# Fitting a minibinder to a helix-and-loop surface of RuvC

A surface that mixes hydrophobic side chains with exposed backbone poses a double problem: a binder has to cover the greasy parts while making up for the water it strips from the polar ones. The site here is of that kind, with lysines at its edges. It belongs to the crossover junction endodeoxyribonuclease RuvC from the Parcubacteria group.

Target sequence: MQSNIVLAIDPGFDRMGLAILKMEQGKPKLLFSECFKTDSKEKRSQRLLAIGKNIKKIIEKWQPDDLAIETLFFNTNITSAIGVAEARGVITYEASKARMEVFEYGPQTIKIAVTGYGKADKLQMEIMVKKLVKLSEKSLKRLDDEVDAIAVGITHLATKKGI

Starting minibinder, 71 residues: MSIEALGMLRAYLNAPDAREFYAPHLRELLEEYADDEGIREFIKKLMELTPEDDFEAYRKKFEKMKKEVLQ

Structure prediction before any mutation:
């Protein structure tokens, strides 16, 4: 049985989705997920420190082999995009420091791998995520960021050779 | 046919790197649709395709079947 564990990230600065998955008997198994939020009352440097500390703690607990992270596409709000890029940098640094292999997936790639349709909406993604992965006791309907992180993890497990 | 089943068939067609991942799911669909010979025949033919086969013809057939199911 393959023991390759992936840390999957839907990156964000104010909030981000995280998921730990592995392939078990040919199917993805969700081991952990959360929506991590930073304190908007803290200085930017302290919010980035909180992100890094949380990622390091998760890496230490779950010992993932791979980081799978969604590629950032900049939109019209440059201030929010800068924060997300900084968070991605912190996350990638921590993963690299832990000797994890880093993989990036574009949003169309994720949608095609999970639903077969590159323009899938949130409902279509949620339906397929729920079908393709054995869910924990946690409800995924609570937060969209967790569903998106799980989708990144499914994409990684479904398409990486040797898993 | 359910939205989940359509999604798995579509992903099998359009995400070639994920076909090994989806194959067991398509086998499960054969049991789920045991009483629909048209759907079963389509799934069986789809799973028999090789990289040399004309997937575009099957994409067209899938879109026709999707329209019939979603109406």
């Amino acid at each position: 049985m393959q023991s390759n564990i992936v840390l999957a990230i839907d990156p964000g600065f104010d909030r981000m989705g995280l998921a730990i998955l592995k392939m078990e008997q040919g199917k993805p198994k969700l081991l952990f997920s959360e929506c991590f939020k930073t304190d908007s009352k803290e200085k930017r440097s302290q919010r980035l420190l909180a992100i890094g500390k949380n990622i390091k703690k998760i890496i230490e607990k779950w010992q993932p082999d791979d980081l799978a992270i969604e590629t950032l596409f900049f939109n019209t709000n440059i201030t929010s995009a800068i924060g997300v890029a900084e968070a991605r940098g912190v996350i990638t640094y921590e993963a690299s420091k832990a000797r994890m292999e880093v993989f990036e997936y574009g949003p169309q790639t994720i949608k095609i791998a999970v639903t077969g349709y590159g323009k899938a909406d949130k409902l279509q993604m949620e339906i397929m995520v729920k079908k393709l992965v054995k869910l924990s006791e946690k409800s995924l309907k609570r937060l969209d960021d967790e569903v998106d992180a799980i989708a990144v993890g499914i994409t990684h497990l479904a398409t990486k050779k040797g898993i | 046919m359910s939205i989940e089943a359509l999604g798995m068939l579509r992903a099998y067609l359009n995400a070639p790197d994920a076909r090994e991942f989806y194959a067991p799911h398509l086998r499960e669909l054969l049991e789920e649709y045991a009483d629909d010979e048209g759907i079963r025949e389509f799934i069986k033919k789809l799973m028999e395709l090789t990289p040399e086969d004309d997937f575009e013809a099957y994409r067209k057939k899938f879109e026709k079947m999707k329209k019939e199911v979603l109406q």

Every complex described here is predicted, and every effect on binding is computed from those models rather than measured. The binder faces RuvC with helix 1, helix 2 and the loop between them. Each candidate is made from the current lead and compared with it.

## Helix 1 and the adjoining loop

The first candidate, A11T, is expected to be a much weaker binder than the starting design. The binder's Ala11, in helix 1, only grazes target Ile112, Ala113, Thr115 and Gly116. With threonine there is no reliable model of the complex, so crowding by the branched side chain is only an inference.

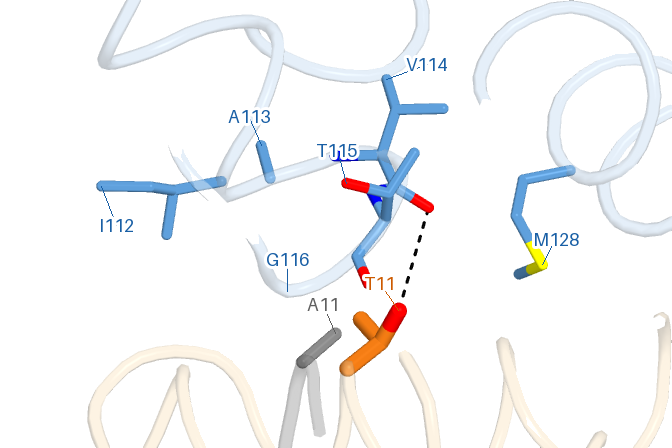
A11T is shown with the old side chain in gray, the new one in orange, and target Ile112 through Gly116 and Met128 in blue. Only one of the repeated predictions is pictured each time, with dashes for its possible hydrogen bonds; the text counts only contacts that most of the models share.

R10H, one position earlier, also gives a much weaker predicted binder. Arg10 of the binder lies against the target loop at Gly116 and Tyr117, whereas the histidine variant cannot be placed with confidence. A short, rigid ring may be unable to follow that loop as a flexible chain does.

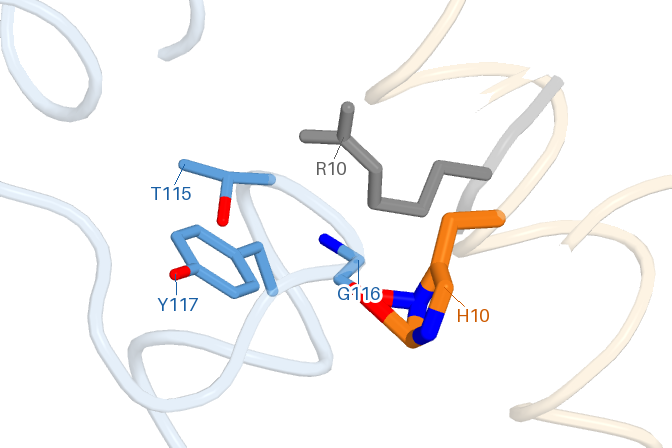
R10H appears beside target Thr115, Gly116 and Tyr117.

In the binder's loop, A15R is expected to weaken binding. Arginine keeps alanine's contact with target Ile112 and adds a hydrogen bond to Thr159. Despite some new packing elsewhere, binder Asn14, Asp17 and Phe21 lose their packing against target Gly116, Thr159 and Leu132, respectively. The larger residue seems to fit at its neighbours' expense.

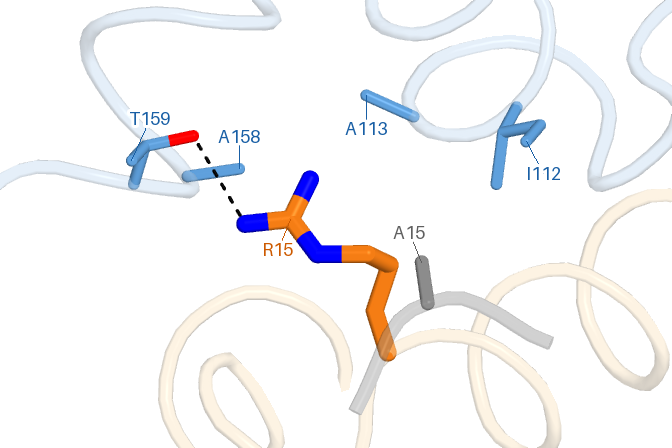
A15R is drawn with target Ile112, Ala113, Ala158 and Thr159.

D17E, in the same loop, is expected to make a stronger binder, and it becomes the current lead. Both acids rest against target Thr159, and the salt bridge from binder Glu28 to target Lys27 disappears, so the contacts do not explain the gain. Perhaps the extra methylene lets the side chain pack while its charge stays in water.

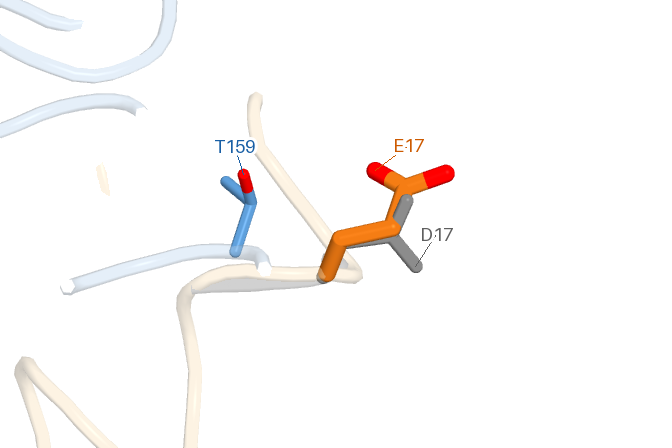
D17E is shown next to target Thr159.

A11T returns on the Glu17 background and is expected to be a weaker binder than the current lead. This time there is a model to inspect: Thr11 packs against target Thr115 and Gly116 and hydrogen-bonds to their backbone. Binder Met8 gains packing, while binder Arg10 trades its contact with target Tyr117 for a backbone hydrogen bond at Thr115. The added contacts bring no net benefit, suggesting that this close approach suits a smaller residue.

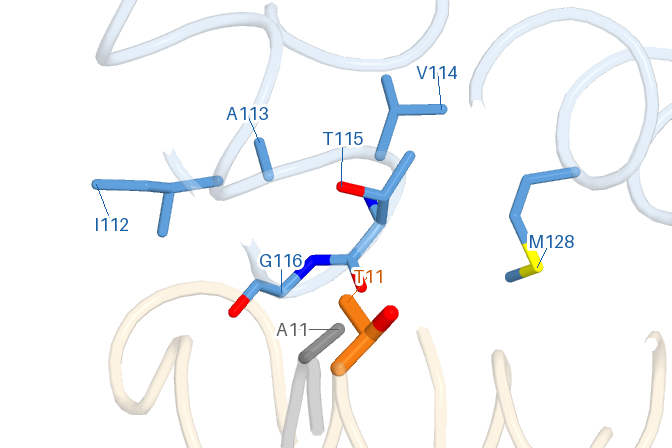
A11T is seen among target Ile112 through Gly116 and Met128.

## Around the loop and the start of helix 2

The pair R10S+Y22G is expected to bind far more weakly. In the current lead, Arg10 covers target Gly116 and Tyr117, while Tyr22, in helix 2, touches target Leu132 and hydrogen-bonds to the backbone of Ala113 and Val114. Shortening both leaves no dependable binding arrangement. Glycine may also loosen the helix, but the loss cannot be assigned to either replacement alone.

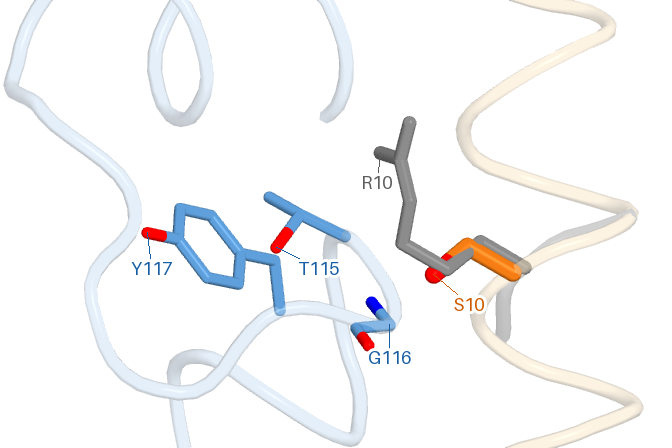
R10S, with the variant laid onto the earlier design's pose, is shown near target Thr115, Gly116 and Tyr117.

With A23R, predicted binding is about unchanged. Neither alanine nor arginine at this helix 2 position makes a lasting contact with RuvC, which probably explains the indifference. The replacement is not kept.

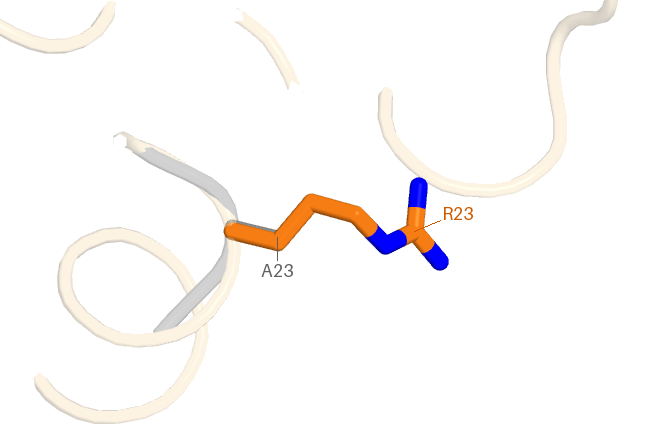
A23R is shown with no target residue close enough to draw.

A much weaker binder is expected from A15G+Y22M, for which no convincing complex emerges. The binder gives up the Ala15 methyl that meets target Ile112, along with the Tyr22 side chain that joins packing on target Leu132 to backbone hydrogen bonding. Methionine is hydrophobic but has no hydroxyl, and glycine makes a loop more flexible. Either change could be responsible.

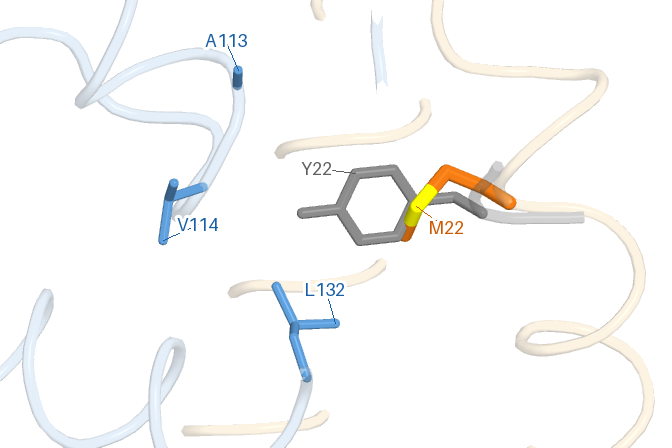
Y22M, with the variant superposed on the earlier design's pose, appears with target Ala113, Val114 and Leu132.

E17I revisits the binder's loop and is expected to be a much weaker binder. Isoleucine settles against target Ala158 instead of Thr159, and contacts shift across the interface. Some are new, but binder Ile3, Ala15 and Phe21 part from target Ile127, Ile112 and Leu132, respectively. A branched hydrophobe here may tilt the whole binder into a poorer fit.

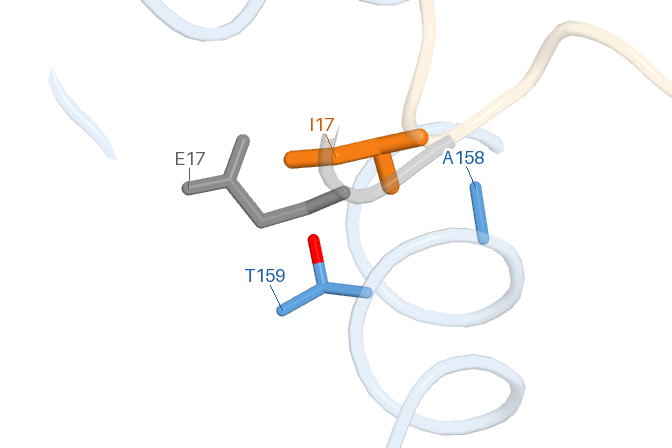
E17I is drawn beside target Ala158 and Thr159.

## The contact faces of the two helices

M8L+R10Q, both in helix 1, is expected to be a stronger binder and takes over as the current lead, retaining Glu17. Leu8 keeps methionine's contact with target Lys131 and also reaches Met128. Gln10 stays against target Gly116, leaves Tyr117 and hydrogen-bonds to the Thr115 backbone. The salt bridge between binder Glu28 and target Lys27 also returns.

Leucine plausibly suits the hydrophobic face of the target helix, and an amide suits exposed backbone, though their contributions cannot be separated. Binder position 10 evidently can do without a positive charge, at least alongside Leu8.

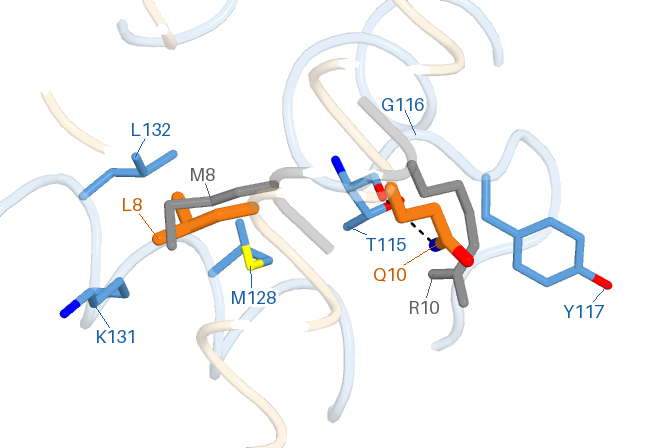
M8L+R10Q is shown with target Thr115, Gly116, Tyr117, Met128, Lys131 and Leu132.

On helix 2, H25F yields a stronger predicted binder and is carried forward. In the lead it replaces, His25 touches target Lys27 and Leu132. Phenylalanine keeps both and adds Pro28. Proline, leucine and the aliphatic stem of lysine offer a largely nonpolar surface, which probably suits a phenyl ring better than a polar imidazole.

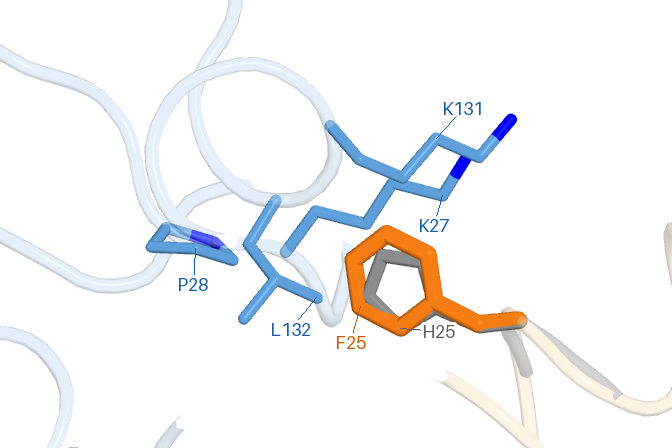
H25F sits among target Lys27, Pro28, Lys131 and Leu132.

The loop replacement A18L is expected to give a weaker binder. Ala18 rests on target Ala158, and leucine extends to Ala113 as well. However, binder Ala15 loses target Ile112, and binder Phe21 loses target Leu132. The extra bulk may act as a wedge, lifting its neighbours off the surface.

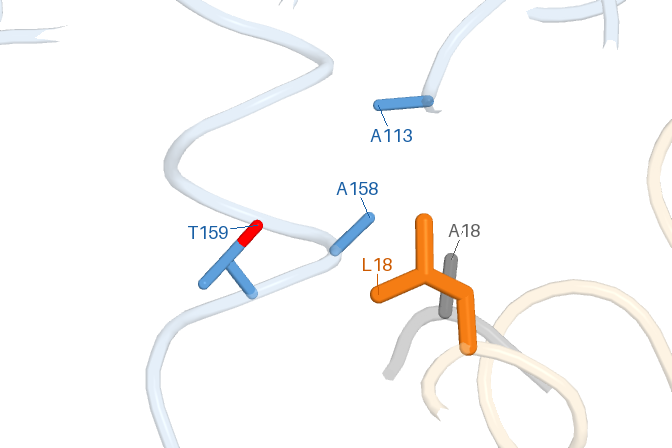
A18L is pictured with target Ala113, Ala158 and Thr159.

Tried again, now alongside Leu8, Gln10 and Phe25, A23R is expected to bind about as well as the current lead. The position still has no consistent partner on RuvC with either side chain, and alanine stays.

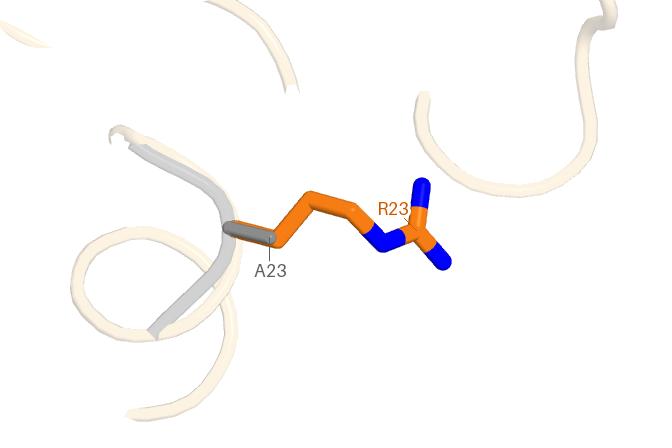
A23R appears without any target residue in drawing range.

For L8W+F21Y, the expectation is a much weaker binder. In the current lead, Leu8 lies against target Met128 and Lys131, and Phe21 nestles among target Met23, Pro28, Leu132, Ile154 and Ala158. The candidate has no trustworthy docked model. Tryptophan may be too bulky, or the tyrosine hydroxyl may be unwelcome in such a hydrophobic pocket; the pair does not tell us which.

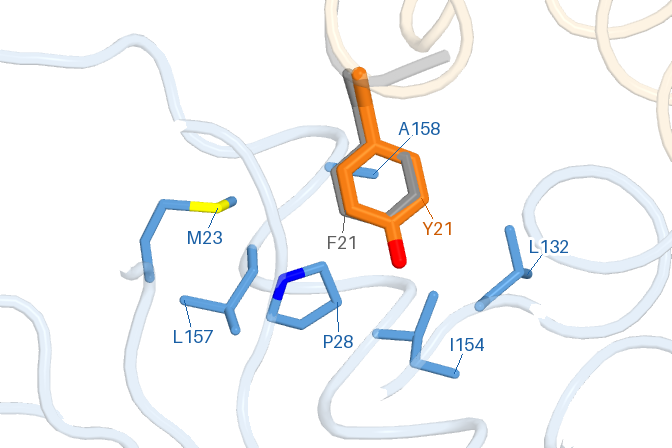
F21Y is shown amid target Met23, Pro28, Leu132, Ile154, Leu157 and Ala158.

## The scaffold and the rim of the interface

F62Y, in the binder's helix 4, leaves expected binding essentially where it was. Neither ring engages the target steadily, so the added hydroxyl has no obvious way to affect the interface. The current lead keeps Phe62.

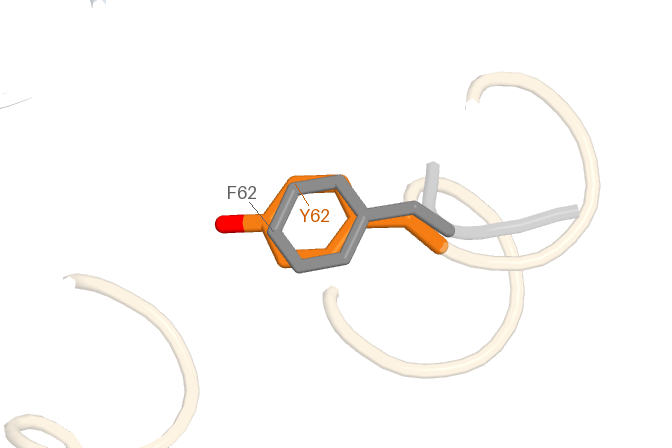
F62Y is shown with no target residue near enough to include.

A15I+F25L is expected to be a far weaker binder. Ile15 spreads from alanine's contact with target Ile112 onto Ala113 and Gly116. Leu25, however, only brushes target Leu132 and loses the ring's contacts with Lys27 and Pro28. Binder Phe21 also exchanges target Leu132 for Leu157. Too much bulk in the loop, too little reach from helix 2, or both could account for the result.

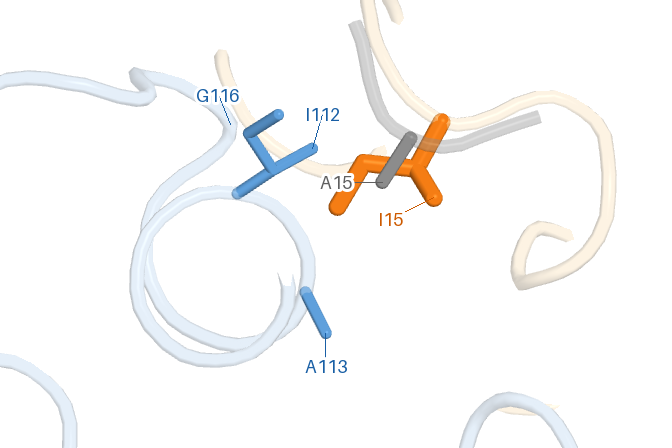
A15I is drawn against target Ile112, Ala113 and Gly116.

## The interface as a whole

The best design carries M8L+R10Q+D17E+H25F. It is expected to be a much stronger binder than the starting design, and its interface is predicted with confidence.

Final sequence: MSIEALGLLQAYLNAPEAREFYAPFLRELLEEYADDEGIREFIKKLMELTPEDDFEAYRKKFEKMKKEVLQ

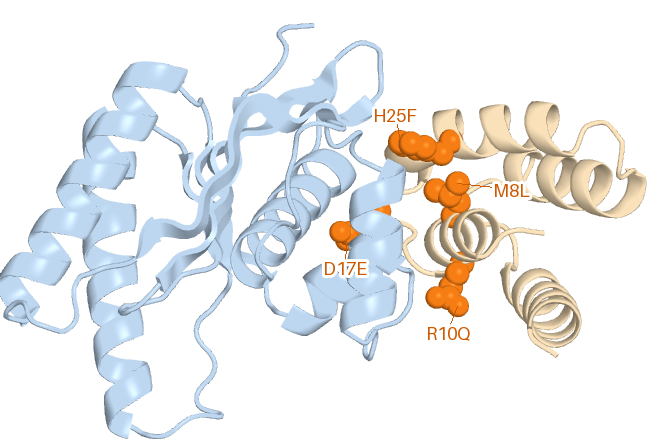
The whole final complex has the target in pale blue, the binder in pale orange, and the side chains that differ from the start as orange spheres.

The predictions favor a binder with an aromatic face on helix 2, where Phe21, Tyr22 and Phe25 gather around target Leu132 and Tyr22 also bonds to target backbone. On helix 1, Ile3, Glu4 and Leu8 cover target Ile127, Met128 and Lys131, while the amides Gln10 and Asn14 meet the backbone of target Thr115 and Gly116. The case for particular side chains at binder positions 8, 21 and 22 rests on contacts and paired replacements only.

In the binder's loop, the models prefer glutamate at position 17, beside target Thr159, to aspartate or isoleucine. They also favor keeping alanine at binder positions 11, 15 and 18, where every candidate with a larger residue has weaker predicted binding despite new contacts. The changes to avoid are extra bulk at those close approaches, histidine at position 10 and, more tentatively, stripping the aromatic rings from the contact face of helix 2.